The starting design is an 87-residue minibinder that lays its strands and loops against a strand-rich patch of a LytTR family transcriptional regulator from Carboxylicivirga.

Target sequence: MKKSTLILECQNQVQRIKCQHIVYLQYQQGAIRIWLNNNTQKQHSKSLRVVEQSLPDNFVKINRNVIINLHYLSAYFKTSQKVVLENGVEFDVSRRNASPLLGKILLLT

Starting binder: GLEELLRVARRGDPYIALAVYVDRVRINIFPPDGSPRGAASVVFPPEYAERLREVFRRHGIKRLGVAEKLSREEAVAKVRDIIEAVQ

Predicted starting complex, target first:
């Protein structure tokens, strides 16, 4: 894996998160919520665009607010344009992200 | 487990998906409405990847990771082939 750790720096604080533990990231109310495979979350005041640049290739943006880790994808439903993750969480896939998502799924499988 | 895949298939018209990763292979089956609440899954070590890809390919499923809608009869047949492939 090209990068194994997400490093987030803020005001002399350094937060290190193993990417393999990240299920998805969701921007809400000015902060990124990083949901982990142990059903806990971390929070950071960075934009989704900035964090996306630091993530390895198995992460994909699926809508304005959500990046998922394909390592935790249960299925992508093309007809309804949703993803279901291994923890049962569902997200809508925006029209502009649908083709990039499908392309990445096909490359990684 | 495998018996749960068959149970969901027998309800009729399920969605099924195969996800292949570096460290595992996962099969997910969903009820007709696509709800994860009624879904079942089974995980296999990565050495099963080629066998399971071939089962899905033989049943006309070309897009791994994508949920494909099947009739009850197609789904039951696929799950039985999965069971045979992993023995």
């Amino acid at each position: 894996m090209k990068k194994s750790t997400l490093i987030l720096e803020c005001q002399n604080q350094v937060q290190r998160i193993k990417c393999q533990h990240i299920v998805y990231l969701q921007y809400q109310q000015g902060a990124i919520r990083i949901w982990l495979n142990n059903n806990t979350q971390k929070q950071h005041s960075k934009s989704l665009r900035v964090v996306e640049q630091s993530l390895p290739d198995n992460f994909v943006k699926i809508n304005r607010n959500v990046i998922i880790n394909l390592h935790y994808l249960s299925a992508y439903f093309k007809t309804s344009q949703k993803v279901v993750l291994e923890n049962g969480v569902e997200f809508d896939v925006s029209r502009r992200n649908a083709s990039p998502l499908l392309g990445k799924i096909l490359l990684l499988t | 487990g495998l018996e749960e895949l068959l149970r969901v298939a027998r309800r009729g018209d399920p969605y099924i998906a195969l996800a292949v990763y570096v460290d595992r292979v996962r099969i997910n089956i969903f009820p007709p409405d696509g709800s994860p609440r009624g879904a079942a899954s089974v995980v296999f070590p990565p050495e099963y990847a080629e066998r399971l890809r071939e089962v899905f390919r033989r049943h006309g499923i070309k897009r791994l990771g994508v949920a494909e809608k099947l009739s009850r009869e197609e789904a039951v047949a696929k799950v039985r082939d999965i069971i045979e492939a992993v023995q």

The binder's Y15 and F30 rest on the target's F77, and its G65 and A67 form backbone hydrogen bonds with the target's Y76. Its R24 and R26 form salt bridges with the target's E86. All structures and effects on binding here are computed, and none has been tested by experiment. Each step makes one or more swaps in the running best binder.

## Step 1: Y21N and F44L

The binder's Y21, on the first strand, touches the target's L70 and H71 and hydrogen-bonds to the backbone of L70 and L73. Its F44, on the third strand, has no steady target contact. How should Y21N with F44L compare with the start?

Binding is likely comparable, so the start stays. N21 packs on the target's H71 and bonds to its backbone, perhaps making up for the lost bonds. L44 stays clear of the target.

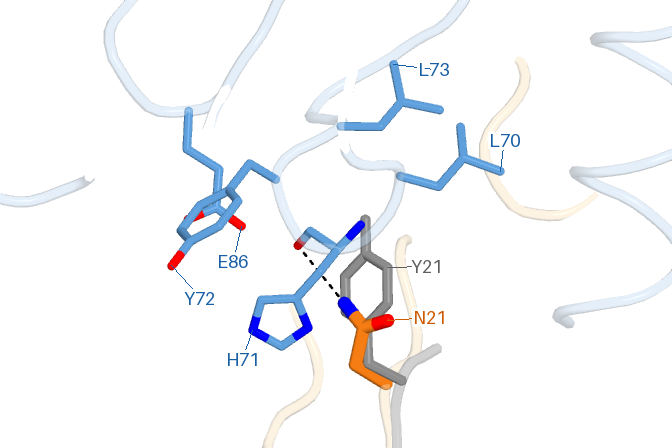
Y21N near the target's L70, H71 and L73, with the old side chain gray, the new one orange and target residues blue. In every panel, a dashed line is a polar contact in that particular model; a bond that most other predictions lack is treated as absent in the text.

## Step 2: P14A, Y15K and F30Y

The binder's loop residue P14 makes no lasting contact. Its strand residues Y15 and F30 both meet the target's F77, and F30 also covers A75 and V84. If we introduce P14A, Y15K and F30Y, does predicted binding go down?

Yes, it drops sharply, and the binder can no longer be placed reliably. A charge and a hydroxyl may suit this greasy patch poorly, though no one swap can be blamed.

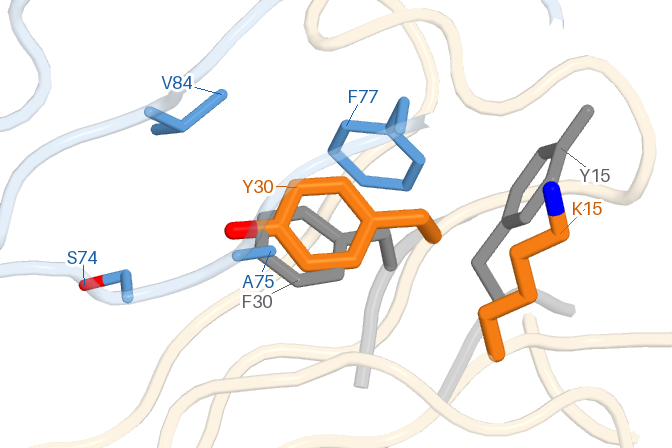
F30Y and Y15K beside the target's A75, F77 and V84.

## Step 3: Y15W and V22E

The binder's Y15 leans on the target's F77, while its loop residue V22 has no regular partner. Is predicted binding better after Y15W and V22E, or not?

Better, yes, and both swaps carry forward. W15 still packs on the target's F77, and E22 gains no steady contact. The broader ring may cover F77 more fully, but either swap could be responsible.

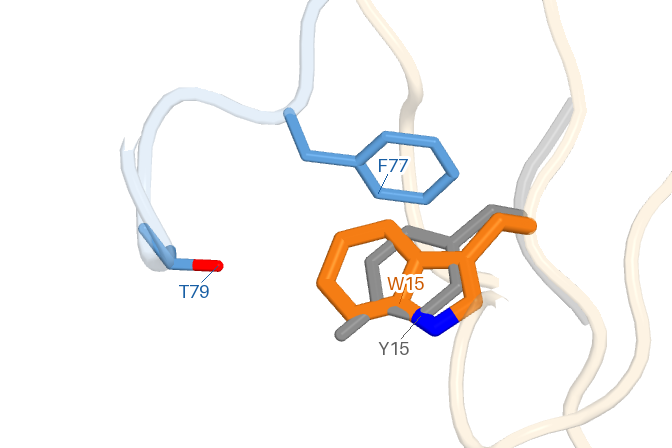
Y15W with the target's F77 and T79.

## Step 4: W15Y, R63V and A67G

The binder's W15 and A67 touch the target's F77, and A67 also pairs with the backbone of Y76. The binder's loop residue R63 rests on the target's L106, near the like-charged K78. What should we expect from W15Y, R63V and A67G?

Binding is likely much impaired, with no dependable placement. Tyrosine 15 already works in the starting binder, so suspicion falls on the loop, where smaller side chains could lose packing and glycine could loosen the backbone.

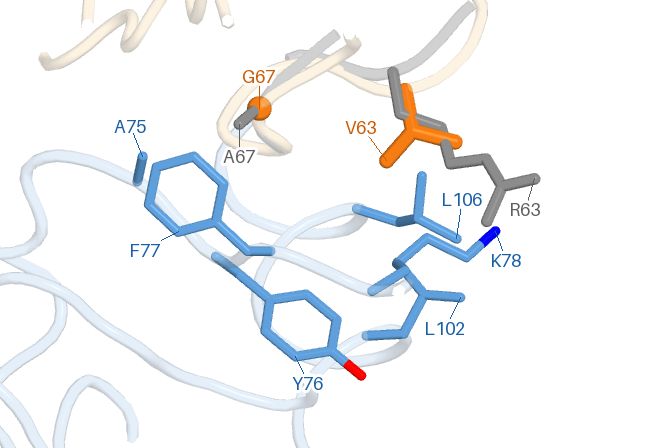
R63V and A67G near the target's Y76, F77, K78 and L106.

## Step 5: W15V

The binder's W15 lies against the target's F77. Does W15V alone lower predicted binding?

Yes, steeply, and the modeled arrangement becomes uncertain. Valine is hydrophobic but short, which suggests that this position needs the reach and flat face of an aromatic ring.

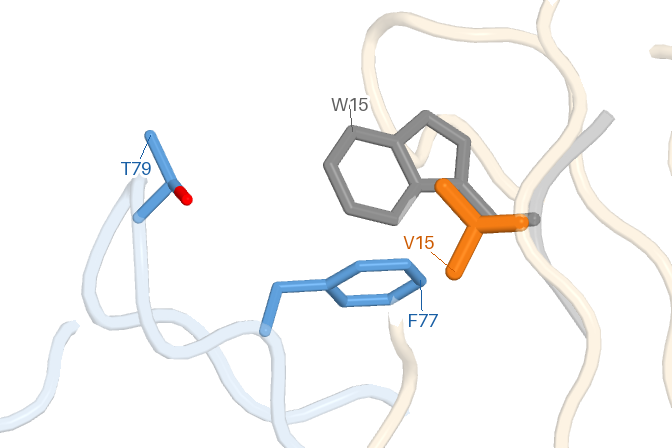
W15V beside the target's F77 and T79.

## Step 6: S35G and R63W

The binder's loop residue S35 holds no steady contact, and its R63 sits on the target's L106, close to K78. Do S35G and R63W improve predicted binding, or not?

They don't. It is worse. W63 sheds the charge and packs on the target's L102 and L106, and G35 grazes K82 and E90. However, the binder's P36 loses the target's V84, so a shifted loop may outweigh the new packing.

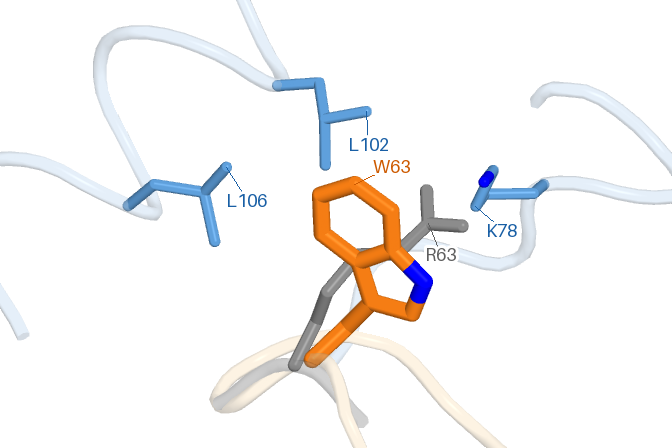
R63W among the target's K78, L102 and L106.

## Step 7: Y21N

The binder's Y21 packs on the target's H71 and bonds to the backbone of L70 and L73. Where should Y21N alone stand against the running best?

Binding is likely improved, and the swap is kept. N21 touches the target's H71 and bonds to its backbone, so a compact amide may fit this loop more comfortably. The tie in step 1 could reflect F44L or the different binder background.

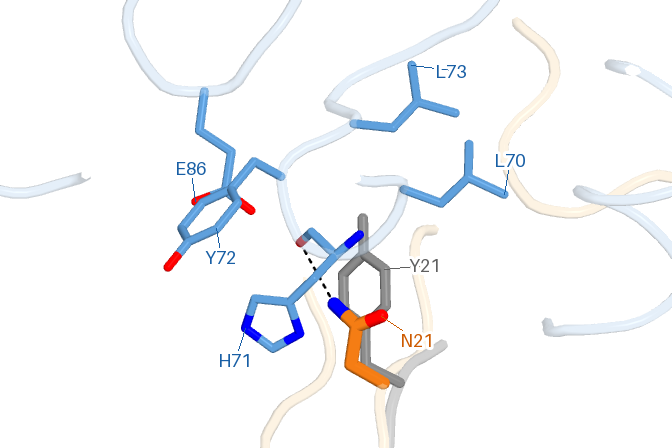
Y21N alongside the target's L70, H71 and L73.

## Step 8: G1S, P14A and W15Y

The binder's G1 and P14 have no stable target partners, and its W15 meets the target's F77. With G1S, P14A and W15Y, does predicted binding fall?

Yes, it falls. Y15 keeps the target's F77, and S1 and A14 add no contact, so the interface offers little explanation. The smaller ring or the loss of proline's stiffness might matter.

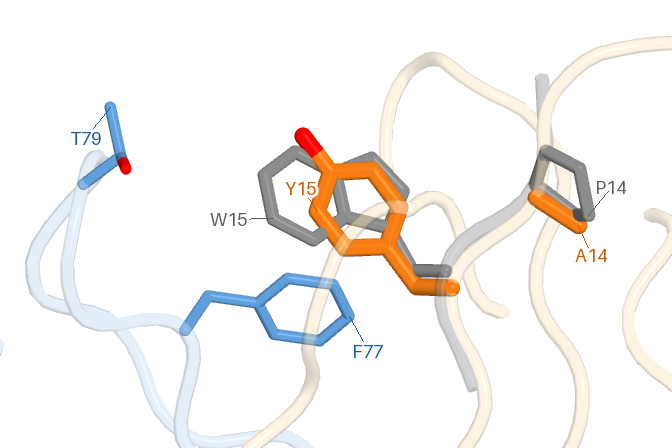
W15Y and P14A with the target's F77 and T79.

## Step 9: W15Y, N28D and K78L

The binder's W15 touches the target's F77. Its N28, on the second strand, packs on the target's S74 and bonds to that residue's backbone. The binder's own K78, in the third helix, makes no steady contact. Is predicted binding better after W15Y, N28D and K78L?

Better, yes, and all three carry forward. Y15 holds the target's F77, L78 stays off the interface, and D28 now bonds to the side chain of the target's S74. A carboxylate is a good partner for a serine hydroxyl, though its share of the gain is not isolated.

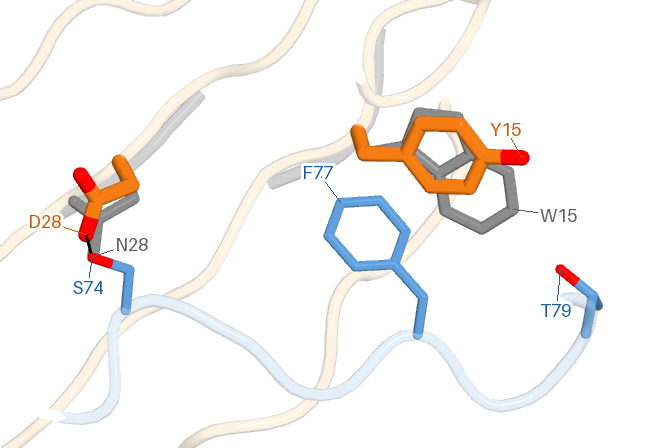
W15Y and N28D near the target's S74 and F77.

## Step 10: I61G, V66S and A77E

The binder's loop residue V66 packs on the target's K78. Its I61, in a loop, and A77, in a helix, have no consistent target contact. What is the expected outcome of I61G, V66S and A77E?

Binding is likely far weaker. S66 only brushes the target's Y76 and K78, although the binder's E68 gains a salt bridge with that lysine. G61 and E77 remain uninvolved. Removing hydrophobic side chains may cost both interface packing and support for the fold.

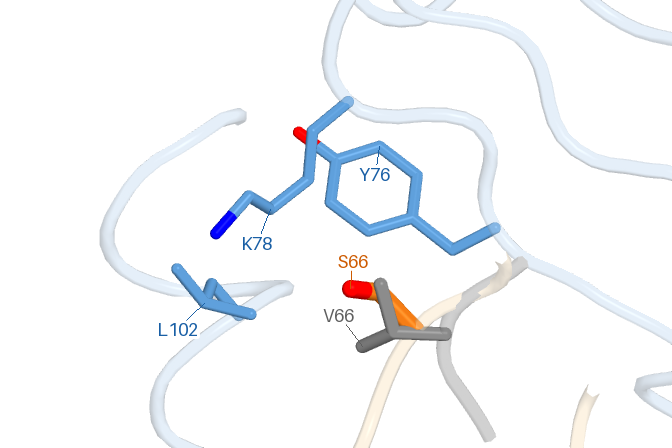
V66S near the target's Y76, K78 and L102.

## Step 11: A67L

The binder's A67 pairs with the backbone of the target's Y76 and touches F77. If we introduce A67L, does predicted binding go down?

Yes, a long way, and no trustworthy bound position emerges. With the backbones so close, there is probably too little room for leucine.

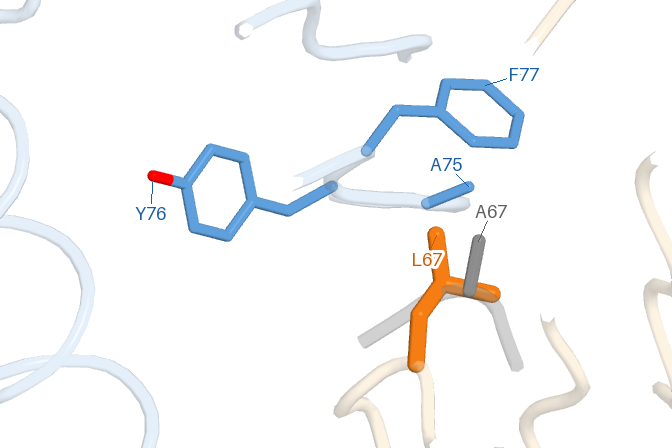
A67L against the target's A75, Y76 and F77.

## Step 12: D28L

The binder's D28 packs on the target's S74 and hydrogen-bonds to it. Is predicted binding better after D28L, or not?

No, it is worse. L28 still touches the target's S74, but its side chain cannot hydrogen-bond. This site appears to want a polar partner.

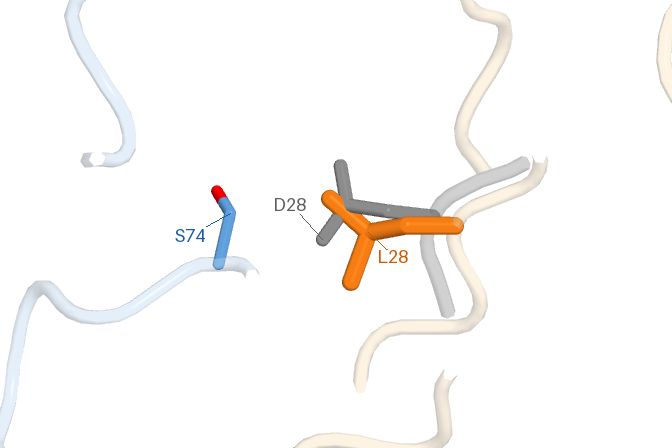
D28L next to the target's S74.

## Step 13: R24K

On the second strand, the binder's R24 bonds to the backbone of the target's H71 and forms a salt bridge with E86. How should R24K compare with the running best?

Binding is likely comparable, and arginine stays. K24 keeps the bridge to the target's E86 and bonds to the H71 side chain, so either long, positive residue seems to serve.

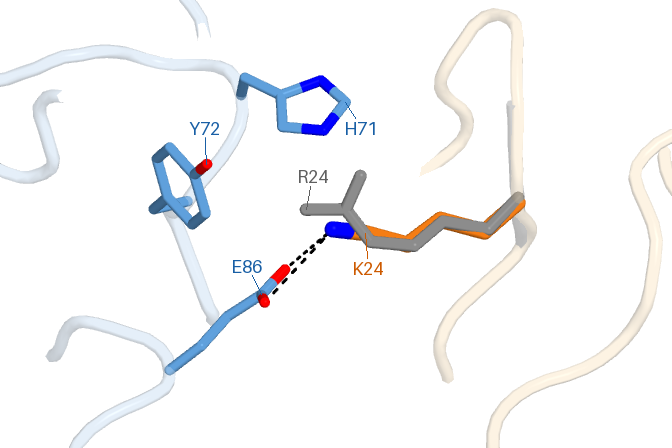
R24K with the target's H71 and E86.

## Step 14: N21Y, E22V and D28N

The binder's N21 and D28 bond to the target's H71 and S74 respectively, while its E22 has no steady partner. Do N21Y, E22V and D28N reduce predicted binding?

Yes, greatly. Y21 packs on the target's H71 and bonds to the L73 backbone, V22 skims H71, and N28 returns to the S74 backbone. Only K78L now separates this binder from the start, which suggests that the three undone swaps together supply much of the gain.

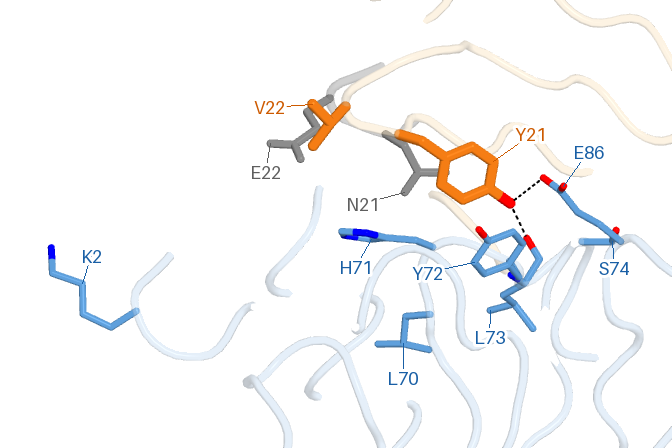
N21Y and E22V near the target's H71, L73 and S74.

## Step 15: E22Y

The binder's E22 sits in a loop without a lasting target contact. Does E22Y make predicted binding better, or not?

Not better, just about unchanged, so glutamate stays. Y22 packs on the target's H71, but the added contact seems to be worth little.

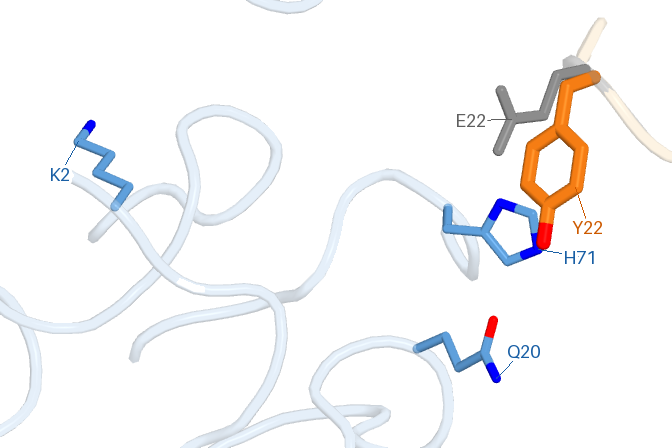
E22Y with the target's K2, Q20 and H71.

## Step 16: A17Y and L64F

The binder's A17, on the first strand, meets the target's A75, and its loop residue L64 rests on the target's T109. What should we expect from A17Y and L64F?

Binding is likely much impaired. Y17 packs on the target's S74 and A75 and bonds to the L73 backbone, while F64's backbone bonds to T109. Yet the binder's D28 loses its packing on the target's S74, and its G65 loses the backbone bond to Y76. The extra bulk may wedge the surfaces apart.

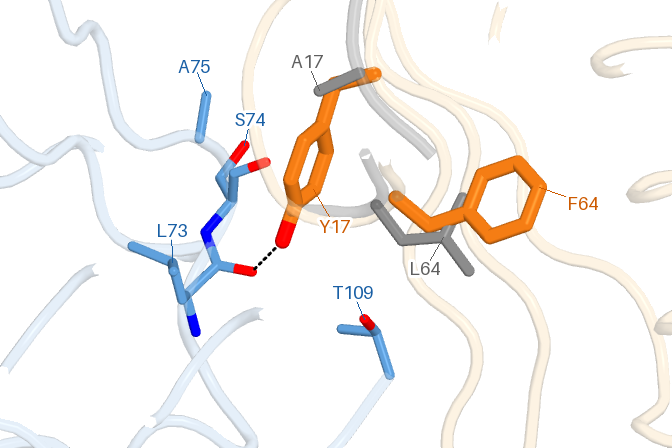
A17Y and L64F with the target's L73, S74, A75 and T109.

## Step 17: F30V and A67G

The binder's F30 covers the target's A75, F77 and V84, and its A67 meets Y76 and F77. With F30V and A67G, does predicted binding drop?

Yes, severely, leaving the binder's placement in doubt. Both swaps take material away from around the target's F77, plausibly hollowing out the hydrophobic contact, but their effects cannot be separated.

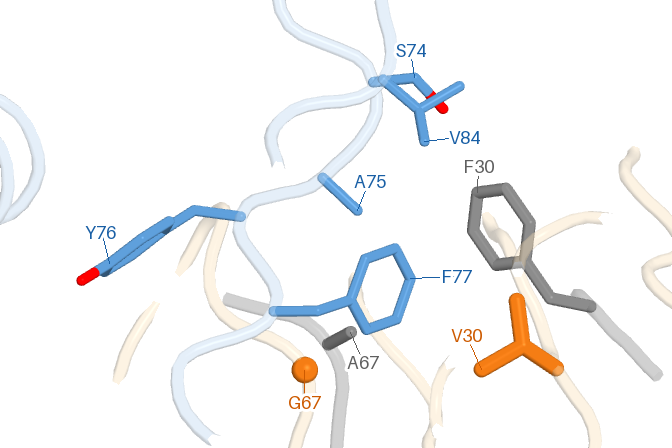
F30V and A67G around the target's A75, Y76, F77 and V84.

## Step 18: R24S and V66L

The binder's R24 engages the target's H71 and E86, and its V66 lies on the target's K78. Is predicted binding better after R24S and V66L?

No, it is worse. L66 now packs on the target's Y76, L102 and I105, but S24 loses steady contact altogether. The missing salt bridge is a plausible cause, though leucine could contribute too.

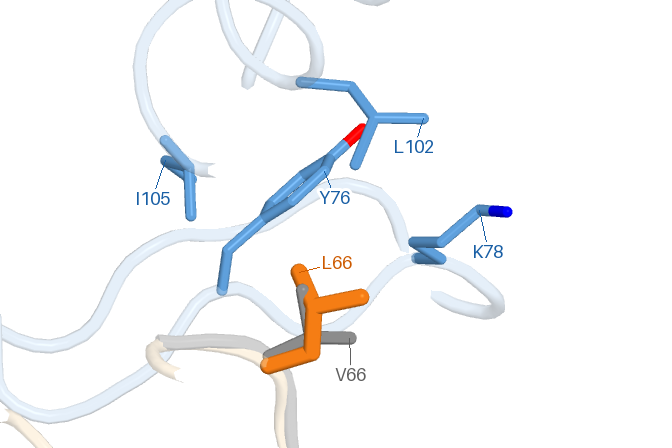
V66L among the target's Y76, K78, L102 and I105.

## Step 19: A17S, A19R and R26E

On the first strand, the binder's A17 packs on the target's A75, and its A19 lightly touches L73. On the second, its R26 rests on the target's E86. How should A17S, A19R and R26E compare with the running best?

Binding is likely impaired. S17 keeps the target's A75 and bonds to the S74 backbone, while R19 packs on L73 and bonds to the backbone of L70 and L73. But E26 puts a negative charge beside the target's E86, and the binder's D28 loses its bond to S74. These costs may exceed the gains.

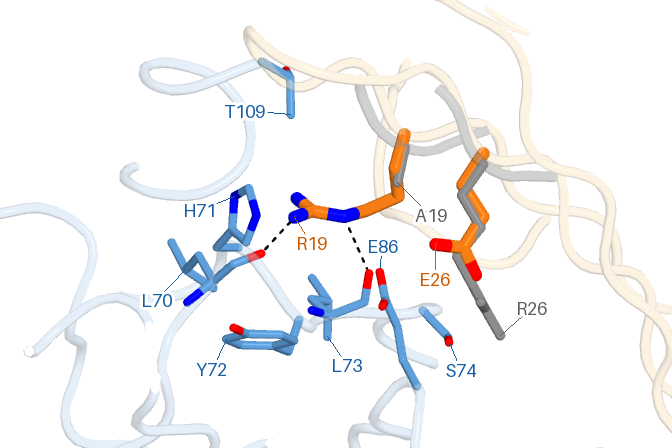
A19R and R26E near the target's L70, L73, S74 and E86.

## What the predictions favor

The best design comes from step 9. It differs from the start by Y21N, V22E, N28D and K78L, and is predicted to bind far better, with a confidently modeled interface.

Final binder: GLEELLRVARRGDPYIALAVNEDRVRIDIFPPDGSPRGAASVVFPPEYAERLREVFRRHGIKRLGVAEKLSREEAVALVRDIIEAVQ

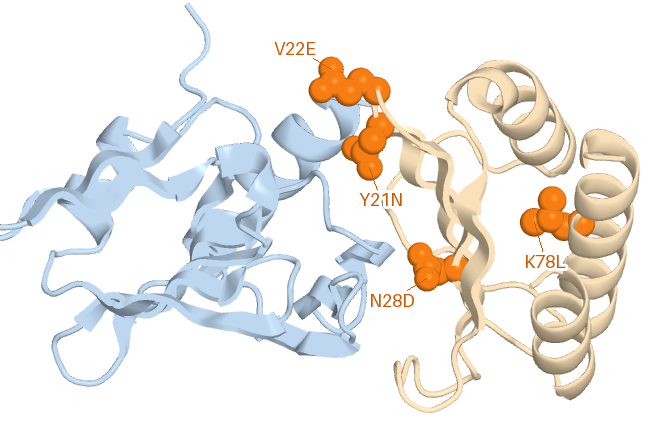
The whole final complex, with the target pale blue, the binder pale orange and side chains that differ from the start as orange spheres.

The predictions favor hydrophobic cover over the target's A75, F77 and V84, supplied by tyrosine or tryptophan at binder position 15 and phenylalanine at 30. The binder's G65 and A67 pair with the backbone of the target's Y76, and alanine at 17 and 67 seems to let the surfaces sit close.

Along the polar side, they favor asparagine at binder position 21 for the target's H71, and aspartate at 28 for the target's S74. Near the target's E86, they favor arginine or lysine at binder position 24, with arginine retained at 26.

The clearest things to avoid in the binder are valine at 15 and leucine at 28 or 67. Steps with several swaps also caution against bulk at 17, glycine at 67, shrinking F30, and an acid facing the target's E86. Added contacts bring no predicted gain here when they come at the cost of existing packing, hydrogen bonds or salt bridges.